The target is a DUF937 domain-containing protein from Acidisoma, possibly a single domain of it.

Target sequence: MSGLFGQILQSLGMGEAEQNAAPVVHGALSDVLNLNSPDGINNLANSFAASGLGQHVQSWIGSGGNIPITAEQVQGVLSNDQVQALIQRTGLPIAALMPLVSKLLPHAVDQATPGGATPNTDSQNV

Starting minibinder: NKKKKKLRKLIEKAFNAFLAAAEDLENNKGSYSERIEKAYGFMKFQKEVFKKEGDKMSEKELEIMLKNAEKRFKKLLEEAKKELQ

Folding the sequences together gives this model.
């Protein structure tokens, strides 16, 4: 967890206290949103596109810089069931959880889509 | 309100006890020290959130936080017991 991951978290604007939460929240995001599956990435991309935030999720999939989102934006995209699953997995209230999700979700998607490939074009899951 | 206040006092006492025990376990380094450090760090963050947001948290949110912290602490104790064997 030290070294490179900590530098990434610091670059995401996460202070030392938030960095303590990052592994748990990152894991919860991957599990709840099914980010290690092409279906999960596609579902997330569709949800963001439907909310007018398609450019954001495409930047996270792409090899360029990640467009940031706000806690309010991400809360507006996620379903009630997804938010409740994240609360259960983390034991954090929504007011504390959503700011962390907004900081970590772009990184989690970026890590799940190495090389900038979308799940629909060419999959490394083979 | 009185029930919620009692729950908040219980959570505060539980976090204080959990973190004191977790710190002792973290200082006894072994093959599981990284998992202990992760659990300690996250529970410390949960306590900070509780201090900042506890007055605004619903009874259900407080119950979820407490149960989550208890589960993490129990898992940390189980890992510590394995190291002692």
């Amino acid at each position: 967890m030290s070294g490179l991951f900590g530098q990434i978290l610091q670059s995401l604007g996460m202070g030392e206290a938030e960095q303590n939460a990052a592994p748990v929240v990152h894991g919860a995001l991957s599990d709840v949103l099914n980010l290690n599956s092409p279906d999960g990435i596609n579902n997330l991309a569709n949800s963001f596109a439907a909310s007018g935030l398609g450019q954001h999720v495409q930047s996270w999939i792409g090899s360029g810089g990640n467009i940031p989102i706000t806690a309010e934006q991400v809360q507006g995209v996620l379903s009630n069931d997804q938010v409740q699953a994240l609360i259960q997995r983390t034991g954090l209230p929504i007011a504390a959880l959503m700011p962390l999700v907004s900081k970590l979700l772009p990184h989690a998607v970026d890590q799940a889509t190495p090389g900038g490939a979308t799940p629909n074009t060419d999959s490394q899951n083979v | 309100n009185k029930k919620k206040k009692k729950l908040r006092k219980l959570i505060e006492k539980a976090f204080n006890a959990f973190l004191a025990a977790a710190e002792d376990l973290e200082n006894n380094k072994g093959s599981y020290s990284e998992r202990i450090e992760k659990a300690y760090g996250f529970m410390k963050f949960q306590k900070e959130v509780f201090k900042k947001e506890g007055d605004k948290m619903s009874e259900k949110e407080l119950e979820i936080m407490l149960k989550n912290a208890e589960k993490r602490f129990k898992k940390l104790l189980e890992e510590a017991k394995k190291e002692l064997q």

All structures and binding effects here are computed estimates, and confirming them would take experiments.

## I64L

What happens when the binder's Ile64, on helix 3, becomes leucine? The variant ranks about level with its parent, the best design so far, so the change is not kept. Isoleucine packs against the target's Ile87 and Gln88, whereas leucine only grazes them and Gly91. The binder's Asn68 picks up a contact with target Thr90, which may offset the looser fit.

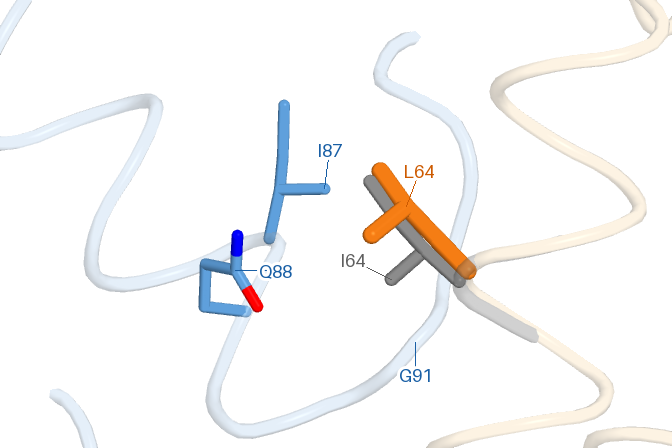
I64L beside target Ile87, Gln88 and Gly91, with the old side chain gray, the new one orange and target residues blue. Here and below, any dashes link polar atoms that lie close in one sampled model; some don't hold up in repeat predictions, and the text doesn't count them.

## F45Y

Does a hydroxyl on the binder's Phe45, in helix 2, make a difference? This variant ranks higher and becomes the parent. Both rings lie against the target's Ala17, Glu18, Ala21, Leu92 and Leu100, and elsewhere the binder's Arg72 loses touch with target Val24. The contacts don't explain the gain, though tyrosine may suit a patch that is mostly greasy but includes a charged residue.

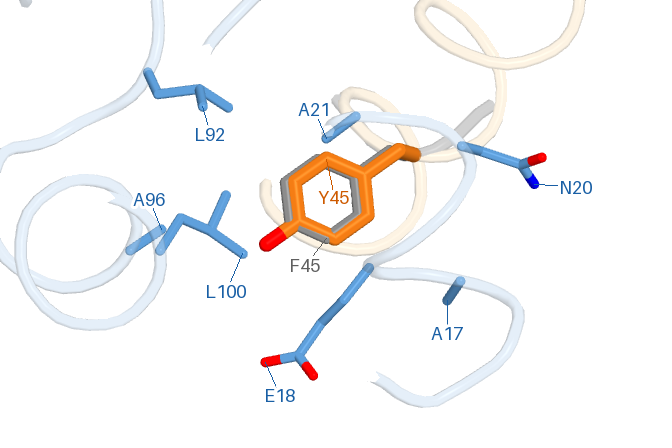
F45Y among target residues including Ala17, Glu18, Ala21, Leu92 and Leu100.

## F42L

How does leucine fare in place of Phe42, one turn back along the binder's helix 2? It ranks higher, and the parent now carries both F45Y and F42L. Phenylalanine reaches the target's Ala21, Val24, Thr90 and Leu92, while leucine keeps only Val24 and Thr90. The binder's Val49 also lets go of target Leu92, and its Glu61 loses a backbone hydrogen bond to target Ile94. Since the design improves with fewer contacts, a smaller hydrophobic side chain may simply fit here more comfortably than a rigid ring.

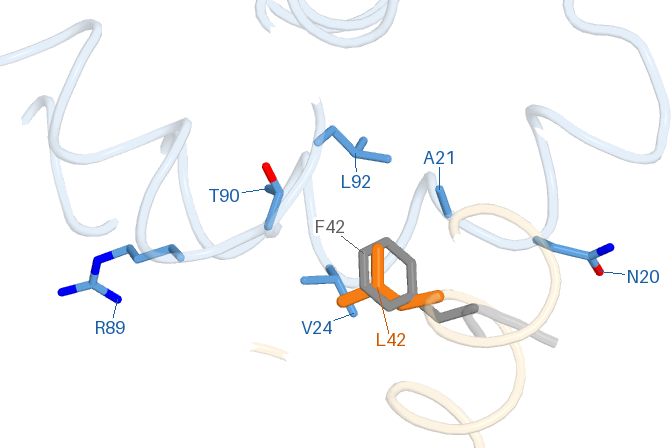
F42L near target Ala21, Val24, Thr90 and Leu92.

## K4I

What if Lys4, on the binder's helix 1, becomes isoleucine? The ranking holds about steady, and the parent stays. Neither side chain makes lasting contact with the target, which probably explains why removing the charge matters so little.

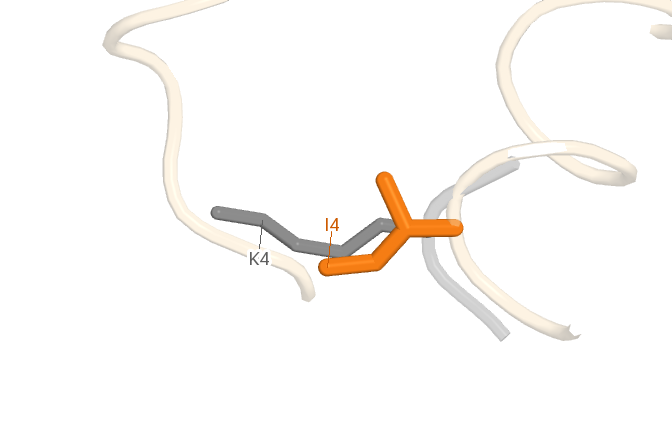
K4I, with no target residue close enough to draw.

## L42Y

How does tyrosine compare with leucine at binder position 42? It ranks far lower. Leucine packs on the target's Val24 and Thr90; tyrosine packs on Ala21 and Val24 and hydrogen-bonds to the Thr90 backbone. The binder's Glu61 regains its bond to target Ile94, while its Lys38 loses target Pro23. Both aromatic residues have now trailed leucine, suggesting that a ring is too bulky here even when it brings a hydrogen bond.

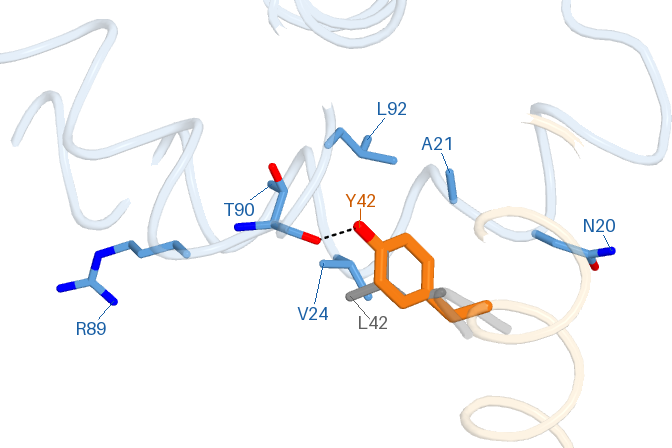
L42Y near target Ala21, Val24 and Thr90.

## Y45M

What does methionine do in place of the binder's Tyr45? The variant falls far below the parent, and no reliable bound arrangement is predicted. Tyrosine spans the target's Ala17, Glu18, Ala21, Leu92 and Leu100. Methionine is hydrophobic too, but a slim, flexible chain probably cannot cover that patch as a flat ring does.

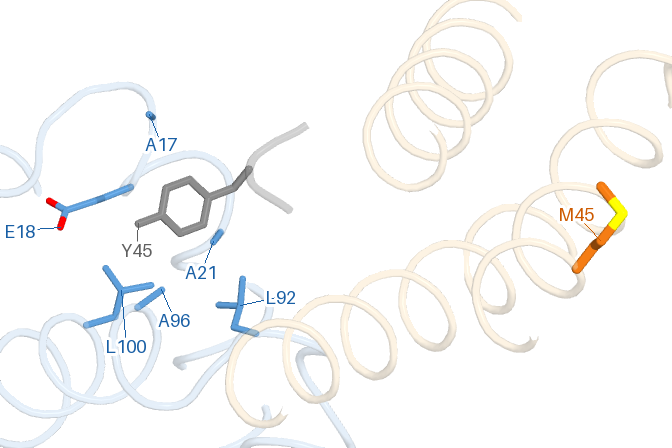
Y45M laid onto the parent's pose, near target Ala17, Glu18, Ala21, Leu92 and Leu100.

## E61W

What comes of swapping Glu61, on the binder's helix 3, for tryptophan? This ranks far lower, with the binder's placement left uncertain. Glutamate rests against Pro93 in a target loop. Aromatic rings often stack well on proline, but this one may be too large for the space, and there are no dependable new contacts to check that against.

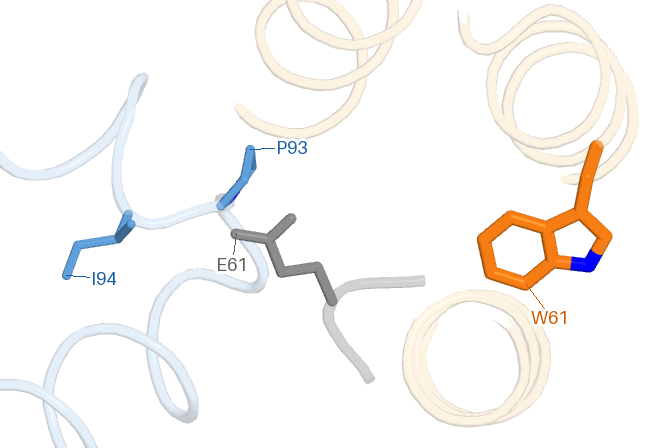
E61W laid onto the parent's pose, beside target Pro93 and Ile94.

## M65I

Does it matter whether the binder has methionine or isoleucine at position 65 of helix 3? Isoleucine ranks far lower. Both only brush the target's Gly91 and Pro93, but the neighbors shift. On the binder, Gln46 moves its hydrogen bond from the backbone of target Thr90 to that of Gly91, Glu61 leaves target Pro93, and Leu42 gains target Ala21 and Leu92. Isoleucine branches close to the backbone and may disturb how the helices sit against this loop.

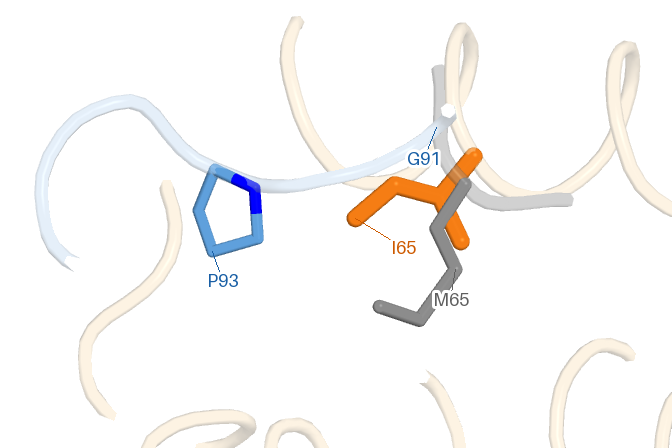
M65I beside target Gly91 and Pro93.

## Q46Y

How does the design respond to tyrosine at Gln46, on the binder's helix 2? It ranks far lower. Tyrosine keeps glutamine's hydrogen bond to the backbone of target Thr90 and adds packing on Thr90 and Leu92. The binder's Leu42, Val49 and Glu61 gain contacts too. However, its Lys38 loses target Pro23, Leu42 loses target Thr90, and Asn68 loses its bond to the backbone of target Gln88. The ring seems to make room for itself at its neighbors' expense.

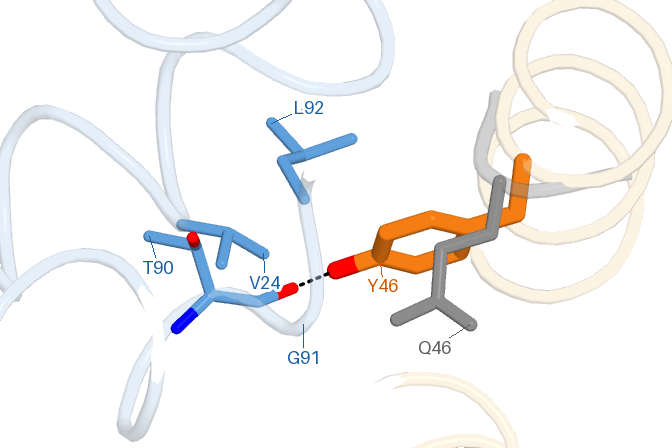
Q46Y near target Val24, Thr90, Gly91 and Leu92.

## V49I

What does one more carbon do at Val49 of the binder's helix 2? The variant ranks about the same, so valine stays. Both side chains pack against the target's Pro93 and Ala96. This hydrophobic spot appears to accept the extra bulk without rewarding it.

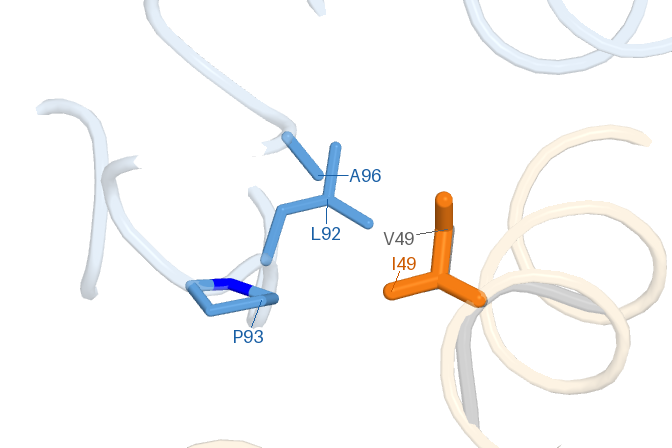
V49I near target Leu92, Pro93 and Ala96.

## Y45K

And lysine in place of the binder's Tyr45? It ranks far below the parent and yields no trustworthy complex. Lysine could in principle pair with the target's Glu18, but tyrosine also covers Ala17, Ala21, Leu92 and Leu100. A flexible, charged chain is probably a poor cover for those nonpolar residues.

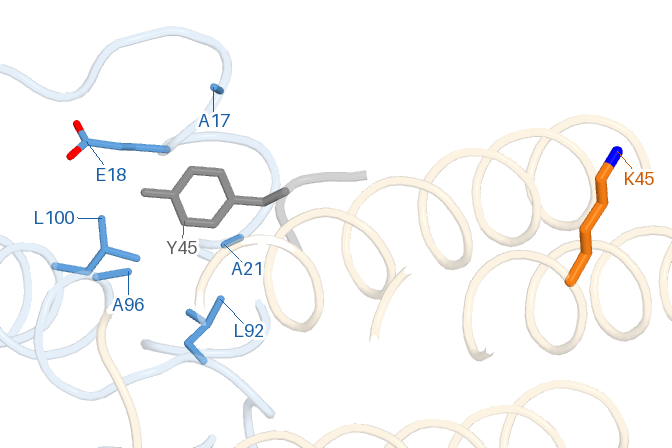
Y45K laid onto the parent's pose, near target Glu18, Ala21, Leu92 and Leu100.

## L77V

What happens when Leu77, late in the binder's helix 3, shrinks to valine? The ranking hardly moves, and the change is not kept. Neither residue stays in touch with the target, and any effect on the binder's own fold is apparently too small to show.

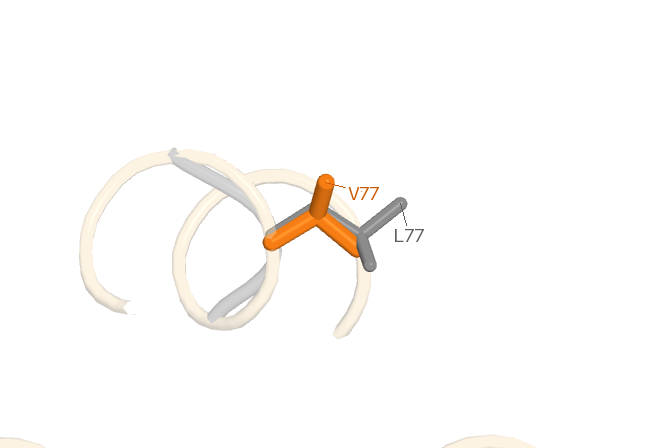
L77V, with no target residue near enough to appear.

## I64L on the current parent

How does the binder's I64L behave alongside Leu42 and Tyr45? This time it ranks lower. Isoleucine packs on the target's Ile87 and Gln88, but leucine holds only Ile87, although the binder's Glu61 gains a bond to the backbone of target Ile94. Leucine makes less contact in both backgrounds, yet it was neutral in the starting design, so the cost seems to depend on the rest of the interface.

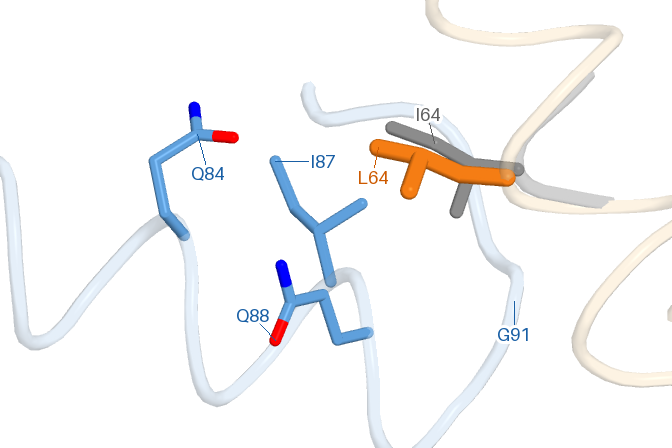
I64L beside target Gln84, Ile87, Gln88 and Gly91.

## Y45G

What if the binder's Tyr45 becomes glycine? The result ranks far lower, and the prediction settles on no convincing binding mode. Glycine has no side chain to replace the ring's packing on the target's Ala17, Glu18, Ala21, Leu92 and Leu100. Its flexibility may also weaken helix 2.

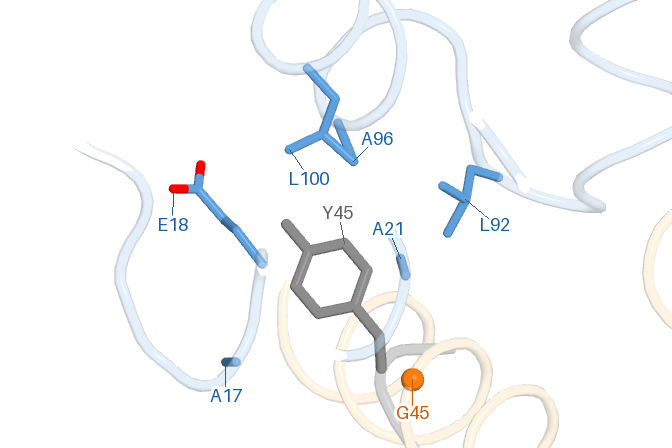
Y45G laid onto the parent's pose, near target Ala17, Glu18, Ala21, Leu92 and Leu100.

## Y45D

How does aspartate do at binder position 45? It too ranks far lower, without a credible docked structure. It is probably too short and polar to cover the target's Leu92 and Leu100 as tyrosine does, and it would put negative charge near target Glu18. Since every non-aromatic replacement tried here fares badly, the missing ring is the likeliest common cause.

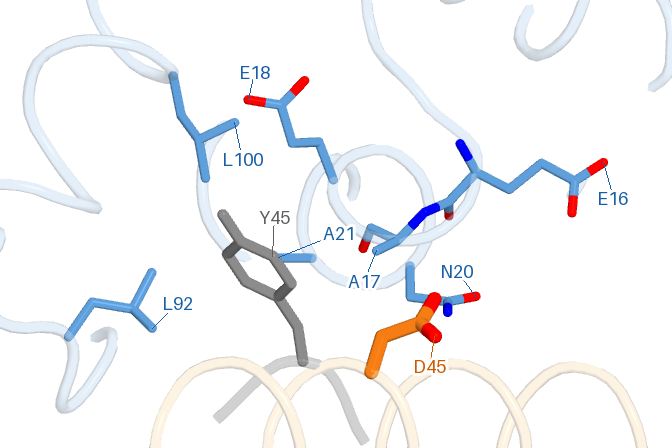
Y45D laid onto the parent's pose, near target Glu16, Glu18, Leu92 and Leu100.

## G41A

What does adding a methyl group to Gly41, in the binder's helix 2, do? The variant ranks far lower. Glycine just skims the target's Asn20 and Ala21, while alanine packs on Asn20. The binder's Leu42 gains target Ala21, and its Glu61 bonds to the backbone of target Ile94. These gains don't account for the drop. Alanine usually favors a helix, but here even a methyl may hinder a close approach to the target.

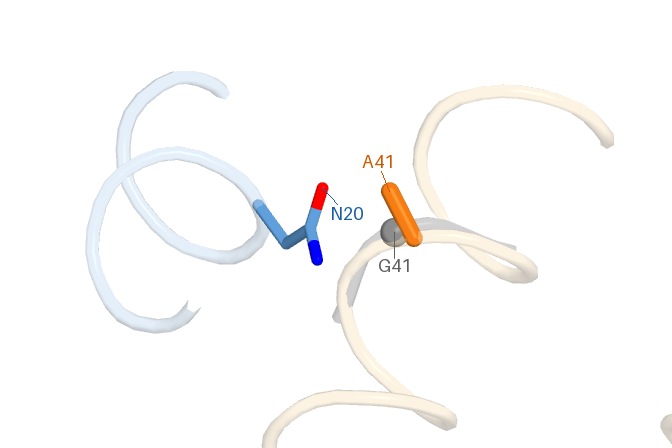
G41A beside target Asn20.

## M57K

How does lysine compare with Met57, in the loop between the binder's helices 2 and 3? It ranks far lower, and where the binder sits becomes unclear. Methionine lies against the target's Pro93. Lysine is similarly long, but its charged tip probably suits that nonpolar ring poorly.

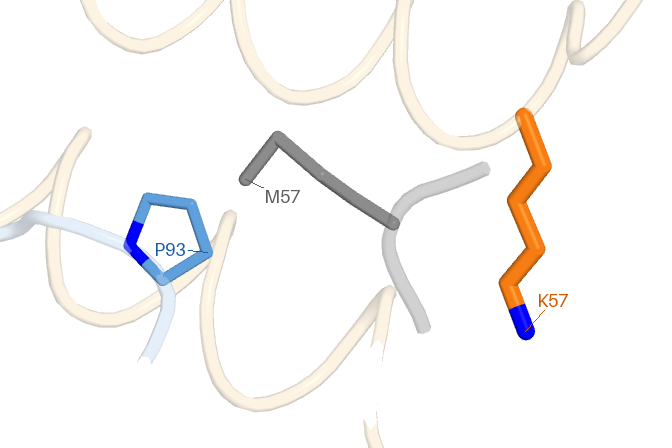
M57K laid onto the parent's pose, beside target Pro93.

## What this target wants

The best design carries F45Y and F42L, ranks far higher than the start, and has a confidently predicted interface.

Final sequence: NKKKKKLRKLIEKAFNAFLAAAEDLENNKGSYSERIEKAYGLMKYQKEVFKKEGDKMSEKELEIMLKNAEKRFKKLLEEAKKELQ

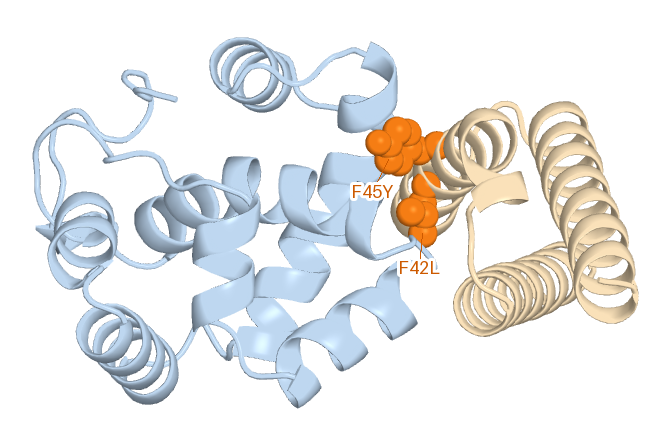
The final complex, with the target pale blue, the binder pale orange and the changed side chains as orange spheres.

The predictions favor an aromatic ring at binder position 45, tyrosine ahead of phenylalanine, spanning the target's Ala17, Glu18, Ala21, Leu92 and Leu100. Beside it they favor leucine at 42, against target Val24 and Thr90, and glycine at 41.

Around the target's Pro93, they favor keeping the binder's Met57, Glu61 and Met65, with valine or isoleucine at 49. Isoleucine is preferred at binder position 64, against target Ile87 and Gln88. The binder's Gln46, Asn68 and Arg72 hydrogen-bond to the target backbone from Gln88 to Thr90, and its Lys38 rests on target Pro23, though of these only Gln46 was varied.

The predictions argue against losing the ring at binder position 45, putting large rings at 42, 46 or 61, enlarging 41, charging 57 or placing isoleucine at 65. Several lower-ranking variants add contacts, so a side chain's fit appears to matter more than how much of the target it touches.